Redesigning a nanobody against a small CPxCG-related zinc finger protein

Our target was a small CPxCG-related zinc finger protein from Haloferacales: MSETYLCSVCREPTERSYGVRYIVLTCPACGRHGRHVHASLVPLLDRVPESERSDDWEDRPLDERLLEALERGDISLGDTAV

The starting nanobody, numbered sequentially along its chain, was: EVQLLESGGGLVQPGGSLRLSCAASGFTVSSYVTYWVRQAPGKGPEWVSTITSDSGSTYYADSVKGRFTISRDNSKNTLYLQMNSLRAEDTAVYYCAKAEKSSYDSAKRYRGQGTLVTVSS

Predicted complex (target, then binder):
Amino acid sequence: MSETYLCSVCREPTERSYGVRYIVLTCPACGRHGRHVHASLVPLLDRVPESERSDDWEDRPLDERLLEALERGDISLGDTAV
Amino acid sequence: EVQLLESGGGLVQPGGSLRLSCAASGFTVSSYVTYWVRQAPGKGPEWVSTITSDSGSTYYADSVKGRFTISRDNSKNTLYLQMNSLRAEDTAVYYCAKAEKSSYDSAKRYRGQGTLVTVSS
Repeated sequence: MSETYLCSVCREPTERSYGVRYIVLTCPACGRHGRHVHASLVPLLDRVPESERSDDWEDRPLDERLLEALERGDISLGDTAV
Repeated sequence: EVQLLESGGGLVQPGGSLRLSCAASGFTVSSYVTYWVRQAPGKGPEWVSTITSDSGSTYYADSVKGRFTISRDNSKNTLYLQMNSLRAEDTAVYYCAKAEKSSYDSAKRYRGQGTLVTVSS
């Protein structure tokens, strides 16, 4: 079974069958080595209040946004299938 | 041989709409994650939207969320991007692409030649 992982920096999708929250890859599009997050986690970022979003929110890596949101309590991974 | 052929680009006024098409051959579009990337003049590539293989879940860049819709027609083996409320900053060459299922082929990406969208008053 194949699942979608998005590069934290450039959002390039990759299909893998690991069933985990993130994998570490060298991105084939941007060349960055880092976390590729399970695509199902990305909509959780919509729960972050606009007042907590930095000026550069749209440019921030997905994994950084998710980790900050978890630490603040804006999101919970108990809401996800992964 | 995998081929992707984009079409539907053109000149449109701000606020207008276009629908891009991506005819795929050499693979079944519903069996792979497929996506759109755009490249504005003098800038690097920017991911736009992704549709997943099984469930058809869709994801969008913040800059296009609410204005663009990715979809596919499996009977025509074709990927679409409906673009509404177009802005000057949407001007770019748009490419459709197919994601790889294996890390061994991670350096090989499949995309077409692109279709130019120009949004100009």

All the structures here were modeled, and every effect on binding is an estimate that no experiment has tested.

Round 1 tried R109Q in the binder's CDR3, and this version was predicted to bind more loosely than the starting design. The arginine had rested against target P28 and A29, whereas the glutamine variant could not be placed reliably on the target. Perhaps arginine's reach or charge mattered, and R109 stayed.

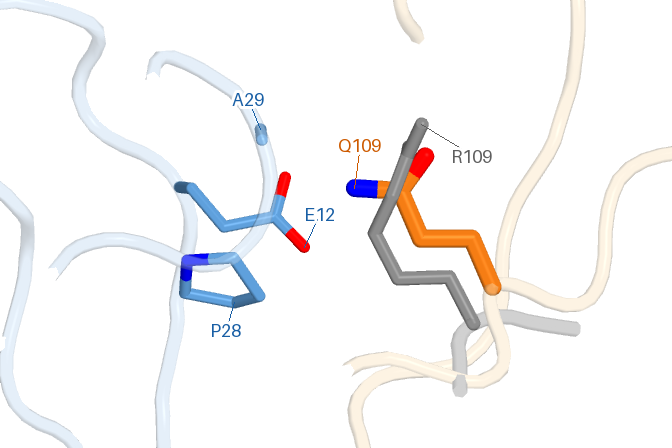
R109Q near target E12, P28 and A29, with the old side chain in gray, the new one in orange and target residues in blue. Each close-up shows one of several predicted models, with close polar atoms joined by dashes; some don't hold up in repeat predictions, and the text doesn't count them.

Relative to the running best, still the starting design, K101P in round 2 made the nanobody a poorer predicted binder. This CDR3 lysine had lain against target E15, and with proline no dependable pose emerged. Losing that contact or restricting the loop's backbone may have been responsible.

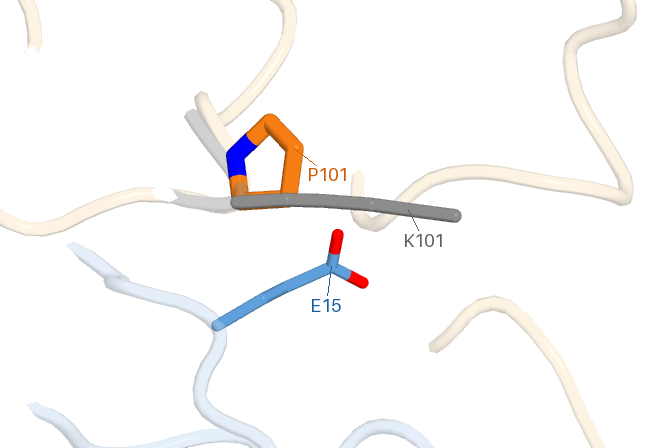
K101P beside target E15.

In round 3, predicted binding after S31D/Y35W was better than that of the running best. Both positions lie in CDR1. Binder S31 had only grazed target E15, and the aspartate found no steady partner. Tryptophan at 35 gave up the tyrosine's hydrogen bond to target E12 but kept the packing on E12 and P13, a stretch of strand that a broader ring might cover well.

Elsewhere, binder R109 gained a hydrogen bond to the backbone of target P13, while binder V33, A99 and E100 lost contacts with target T4, P13 and E15, respectively. We cannot credit either substitution alone, and both were carried forward.

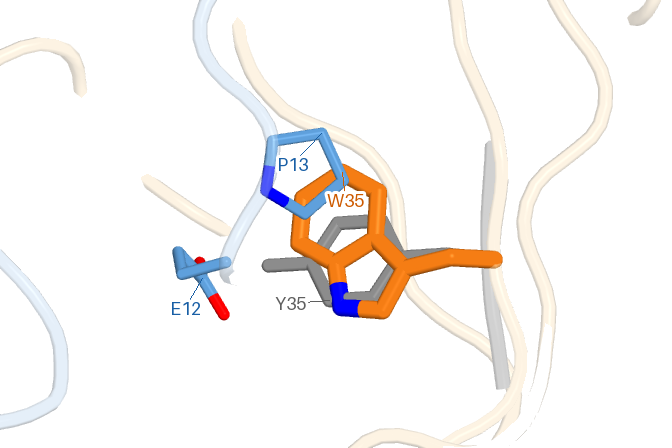
Y35W beside target E12 and P13.

Once Y32H/R109W was introduced in round 4, the modeled interaction weakened sharply, and no reliable pose remained. Binder Y32 had merely brushed target E15. R109, however, now had a salt bridge to target E12, hydrogen bonds to T14 and the P13 backbone, and packing on P28. Tryptophan could hardly reproduce that polar network, which made it the likelier cause. The pair was dropped.

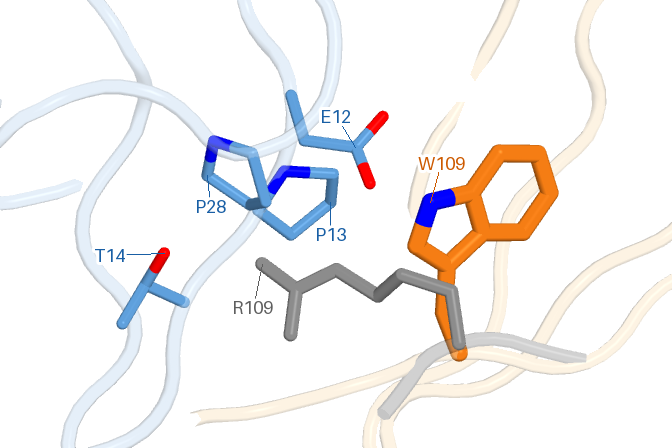
R109W laid onto the earlier design's pose, with target E12, P13, T14 and P28.

The Y32H/S102W variant of round 5 was expected to show stronger binding than the running best. Histidine at 32 stayed at the fringe of target E15, as tyrosine had. In CDR3, S102 had scarcely reached target E15 and R16, whereas tryptophan settled against S2, R16 and S17. That added packing was a plausible source of the gain, although the substitutions came together. Both joined the running best.

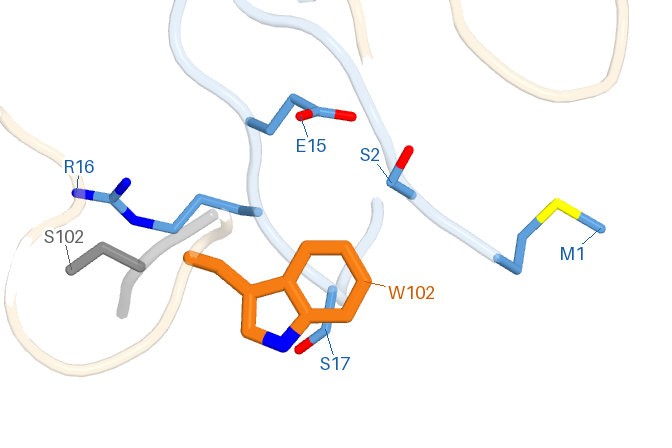
S102W among target M1, S2, E15, R16 and S17.

Round 6 returned to K101P, and the variant was predicted to bind about as tightly as the running best. By now the lysine only skimmed target E15, and proline did the same. Binder D54 picked up target M1, and binder Y59 gained packing on V42 and a hydrogen bond to the A39 backbone. A substitution that had hurt earlier was thus tolerated, perhaps because the lysine had less contact to lose. It was not kept.

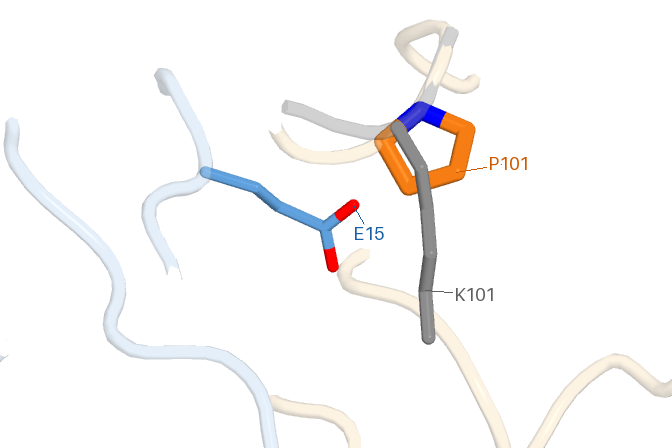
K101P and target E15.

Relative to the running best, W102E in round 7 made the nanobody a poorer binder in the model. Glutamate held no steady contact where tryptophan had covered target S2, R16 and S17, and binder S53 lost a hydrogen bond to target S2. You might have expected an acid to pair with target R16, but no such salt bridge appeared. This single change suggested that the ring's packing was useful, and W102 stayed.

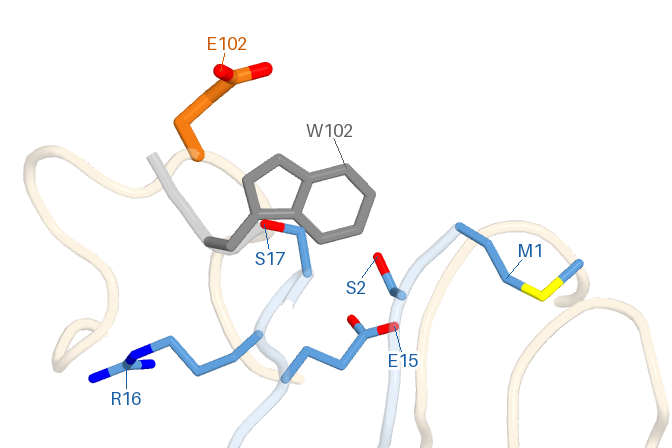
W102E with target M1, S2, E15, R16 and S17.

In round 8, computed binding after H32Y/W102I was worse than that of the running best. The restored tyrosine had no lasting contact with the target. Isoleucine lay against target E15 and R16 but missed S2 and S17, so a branched hydrophobic side chain may be a poor substitute for a flat ring here. Position 32 could also have contributed, and neither change was retained.

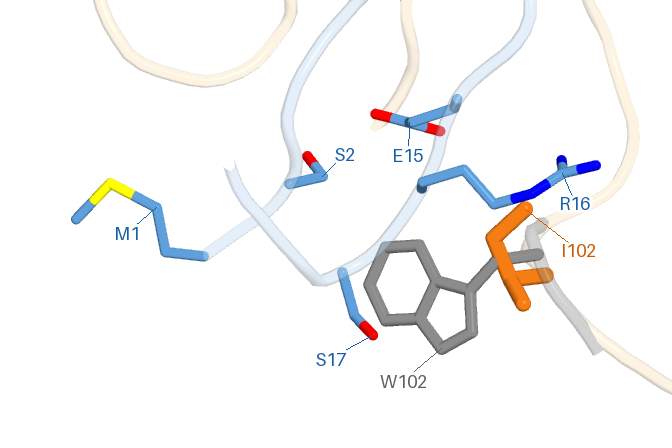
W102I near target M1, S2, E15, R16 and S17.

Once W35M/T50N went in for round 9, the predicted interaction weakened greatly. Binder W35 had covered target E12 and P13, and T50 in CDR2 had also leaned on P13. The variant had no trustworthy pose and was set aside. A flexible methionine and a more polar asparagine probably enclosed that proline less well, though their effects could not be separated.

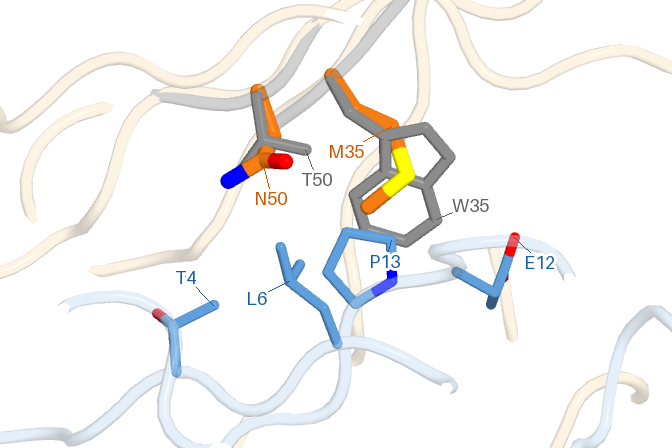
W35M/T50N laid onto the earlier design's pose, with target T4, L6, E12 and P13.

The R109Q variant of round 10 was expected to bind far more weakly than the running best. As before, it could not be positioned with confidence. Glutamine can form hydrogen bonds, but it is shorter than arginine and neutral. It could not make the salt bridge to target E12, and presumably struggled to reach P13 and T14 as well. The arginine remained.

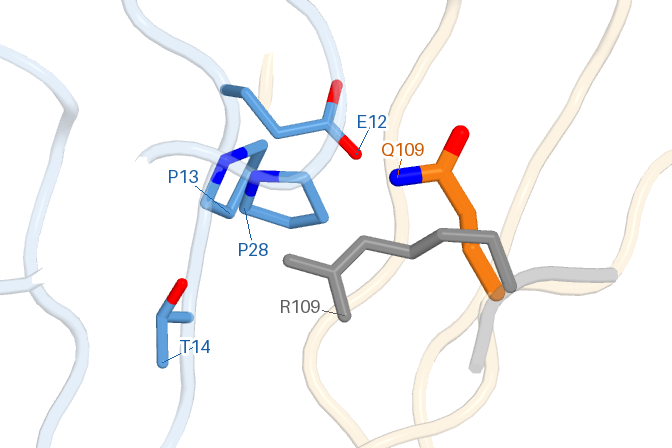
R109Q laid onto the earlier design's pose, with target E12, P13, T14 and P28.

Round 11 brought T50F/Y59W, both in CDR2, and the nanobody was predicted to bind much more loosely. T50 had sat against target P13, and Y59 against the helical residues A39 and P43. Enlarging both side chains may have crowded the interface, but without a credible pose for the variant that remained a guess. Both were discarded.

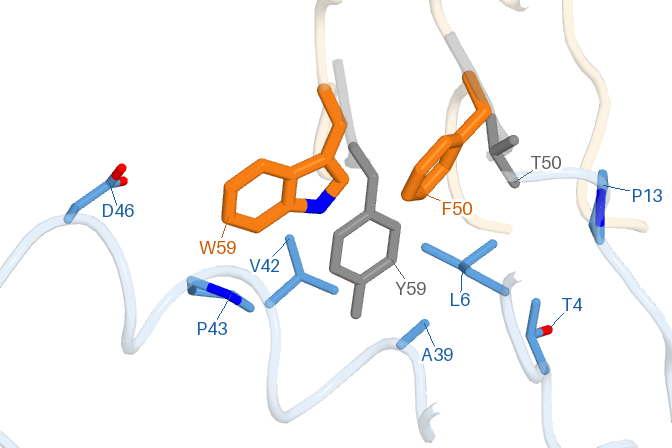
T50F/Y59W with target T4, L6, P13, A39, V42, P43 and D46.

Relative to the running best, W102Y in round 12 gave a roughly equivalent predicted binder. Tyrosine preserved the packing on target S2, R16 and S17 and added a hydrogen bond to the M1 backbone, while binder A107 gained contact with target P28. Either aromatic ring seemed to serve, and the extra contacts brought no clear advantage. The running best kept its tryptophan.

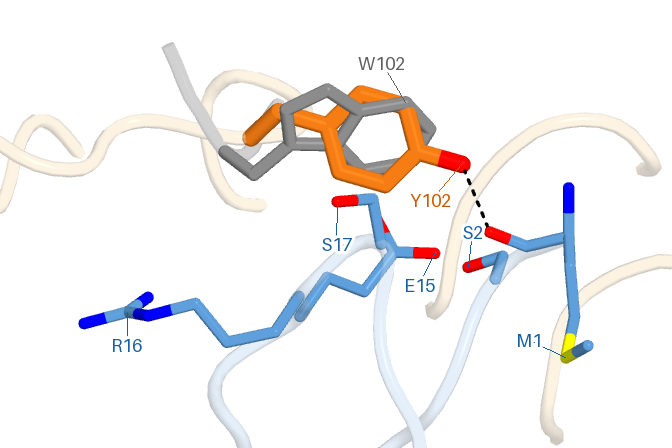
W102Y among target M1, S2, E15, R16 and S17.

In round 13, modeled binding after R109K was far worse than that of the running best. Lysine kept the positive charge, yet the variant found no convincing pose and was dropped. Charge alone was apparently insufficient. Arginine's flat guanidinium group can donate hydrogen bonds in several directions, which may be how it engaged target E12, P13 and T14 at once.

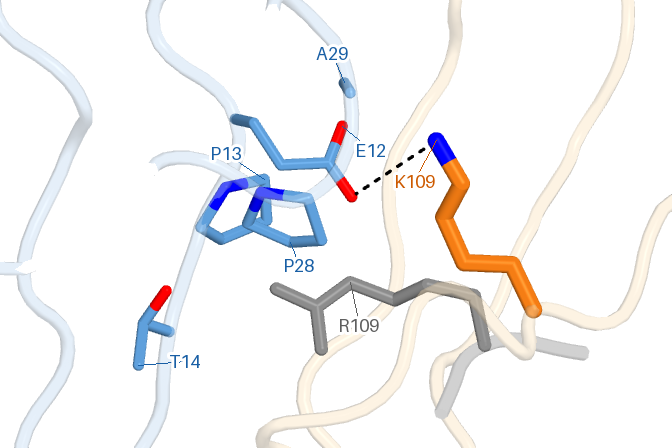
R109K near target E12, P13, T14, P28 and A29.

Once D54G/A107G was introduced in round 14, the computed interaction persisted essentially unaltered. Binder D54 in CDR2 had only grazed target M1 and S2, and A107 in CDR3 had hardly met target P28. Neither glycine made steady contact, but there seemed to have been little to lose. The running best did not change.

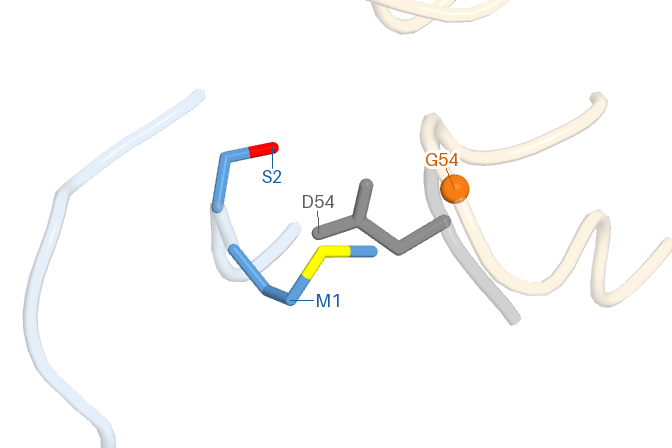
D54G beside target M1 and S2.

The Y59V variant of round 15 was expected to show much stronger binding than the running best. Where tyrosine had rested on target A39 and P43, valine sat against V42 and P43. Binder D54 also gained packing on target M1, and the framework residue D62 lost a close like-charge approach to target E58. A compact hydrophobic side chain may have fitted this helical surface better and eased that repulsion. Y59V was carried forward.

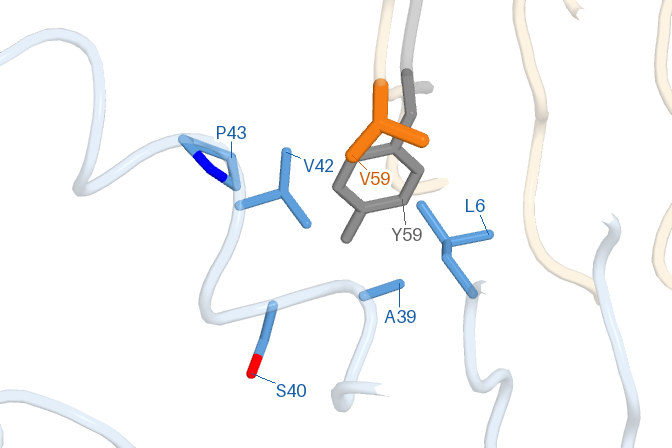
Y59V with target L6, A39, S40, V42 and P43.

With V33A/D54N in round 16, the nanobody was predicted to bind more loosely than the running best. Alanine at 33 in CDR1 kept the contacts with target T4 and E15, including the backbone hydrogen bond, but no longer reached P13. Asparagine at 54 only brushed target M1. Binder W47 gained packing on target P13, apparently too little to compensate. Either loss might have mattered, and the pair was not kept.

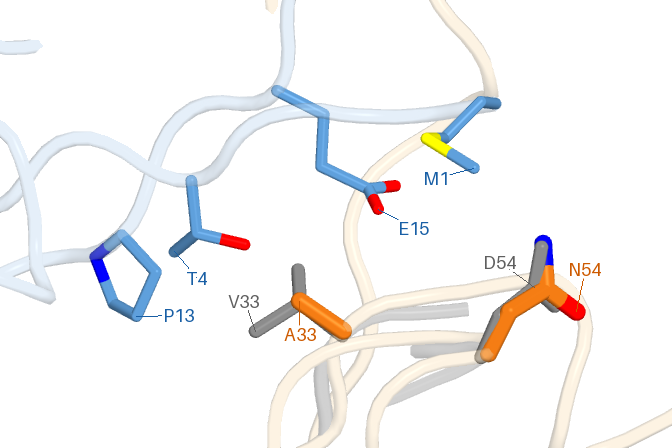
V33A/D54N near target M1, T4, P13 and E15.

Relative to the running best, A99I in round 17 made the nanobody a far poorer predicted binder. This CDR3 alanine had no steady target contact, and isoleucine added packing on target E15, so the contacts did not explain the result. The extra bulk might have disturbed the binder's own loop. Alanine stayed.

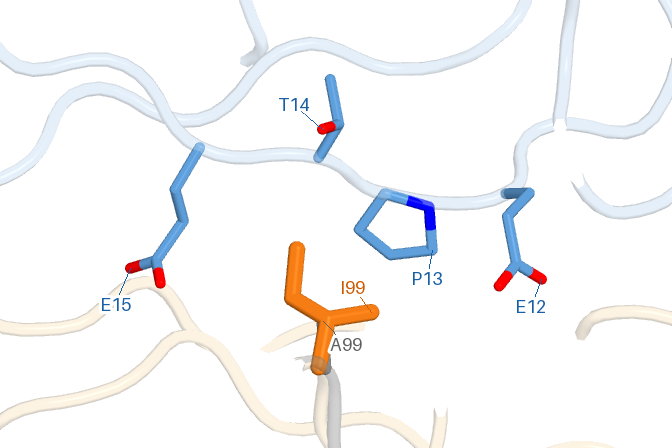
A99I beside target E12, P13, T14 and E15.

In round 18, predicted binding after D54N/A99I was far worse than that of the running best. Asparagine kept the packing on target M1 and added a hydrogen bond to the S2 backbone, while isoleucine now met target T14. Again, added contacts failed to account for the outcome. Since A99I had been so costly alone, it was the likely cause, and the pair was dropped.

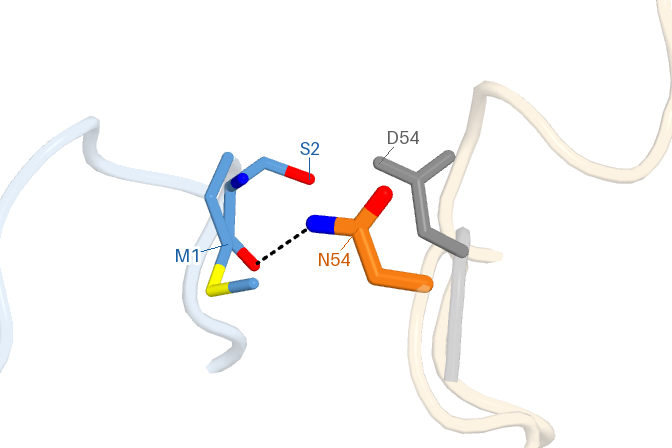
D54N beside target M1 and S2.

The best design overall came from round 15. It carried S31D/Y32H/Y35W/Y59V/S102W, had a confidently modeled interface, and was predicted to bind far better than the start.

Its sequence was: EVQLLESGGGLVQPGGSLRLSCAASGFTVSDHVTWWVRQAPGKGPEWVSTITSDSGSTVYADSVKGRFTISRDNSKNTLYLQMNSLRAEDTAVYYCAKAEKWSYDSAKRYRGQGTLVTVSS

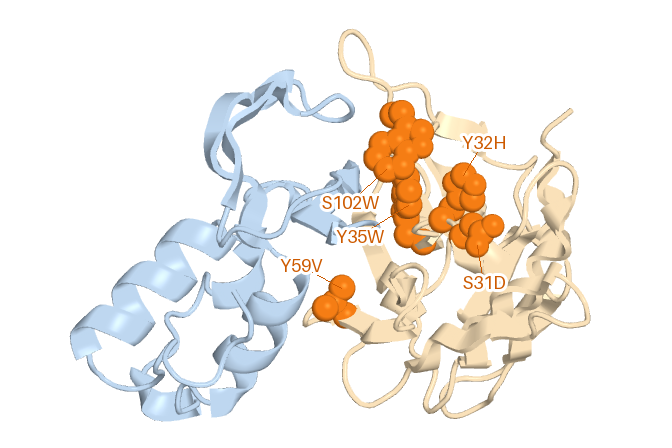
The whole final complex, with the target in pale blue, the binder in pale orange and side chains that differ from the start as orange spheres.

So what did this target want from a binder? The predictions favored a close fit along the target strand from R11 to E15. Binder position 109 needed arginine, which engaged target E12, P13 and T14. Around target P13, the preferred arrangement was binder V33, a broad ring at 35 and a small threonine at 50, with binder W47 against target L6 and R11. On the target's helical surface, the predictions favored a compact valine at binder position 59, while binder D62 and K65, never varied, formed salt bridges with target R65 and D46. They also favored tryptophan or tyrosine at binder position 102, although W102 was not among the final model's firm contacts.

The predictions argued against replacing binder R109, even with lysine, against isoleucine's bulk at 99, and against giving up the ring at 102. W35M/T50N, T50F/Y59W and V33A/D54N were each disfavored as pairs, so on this evidence the packing around target P13 is best left undisturbed.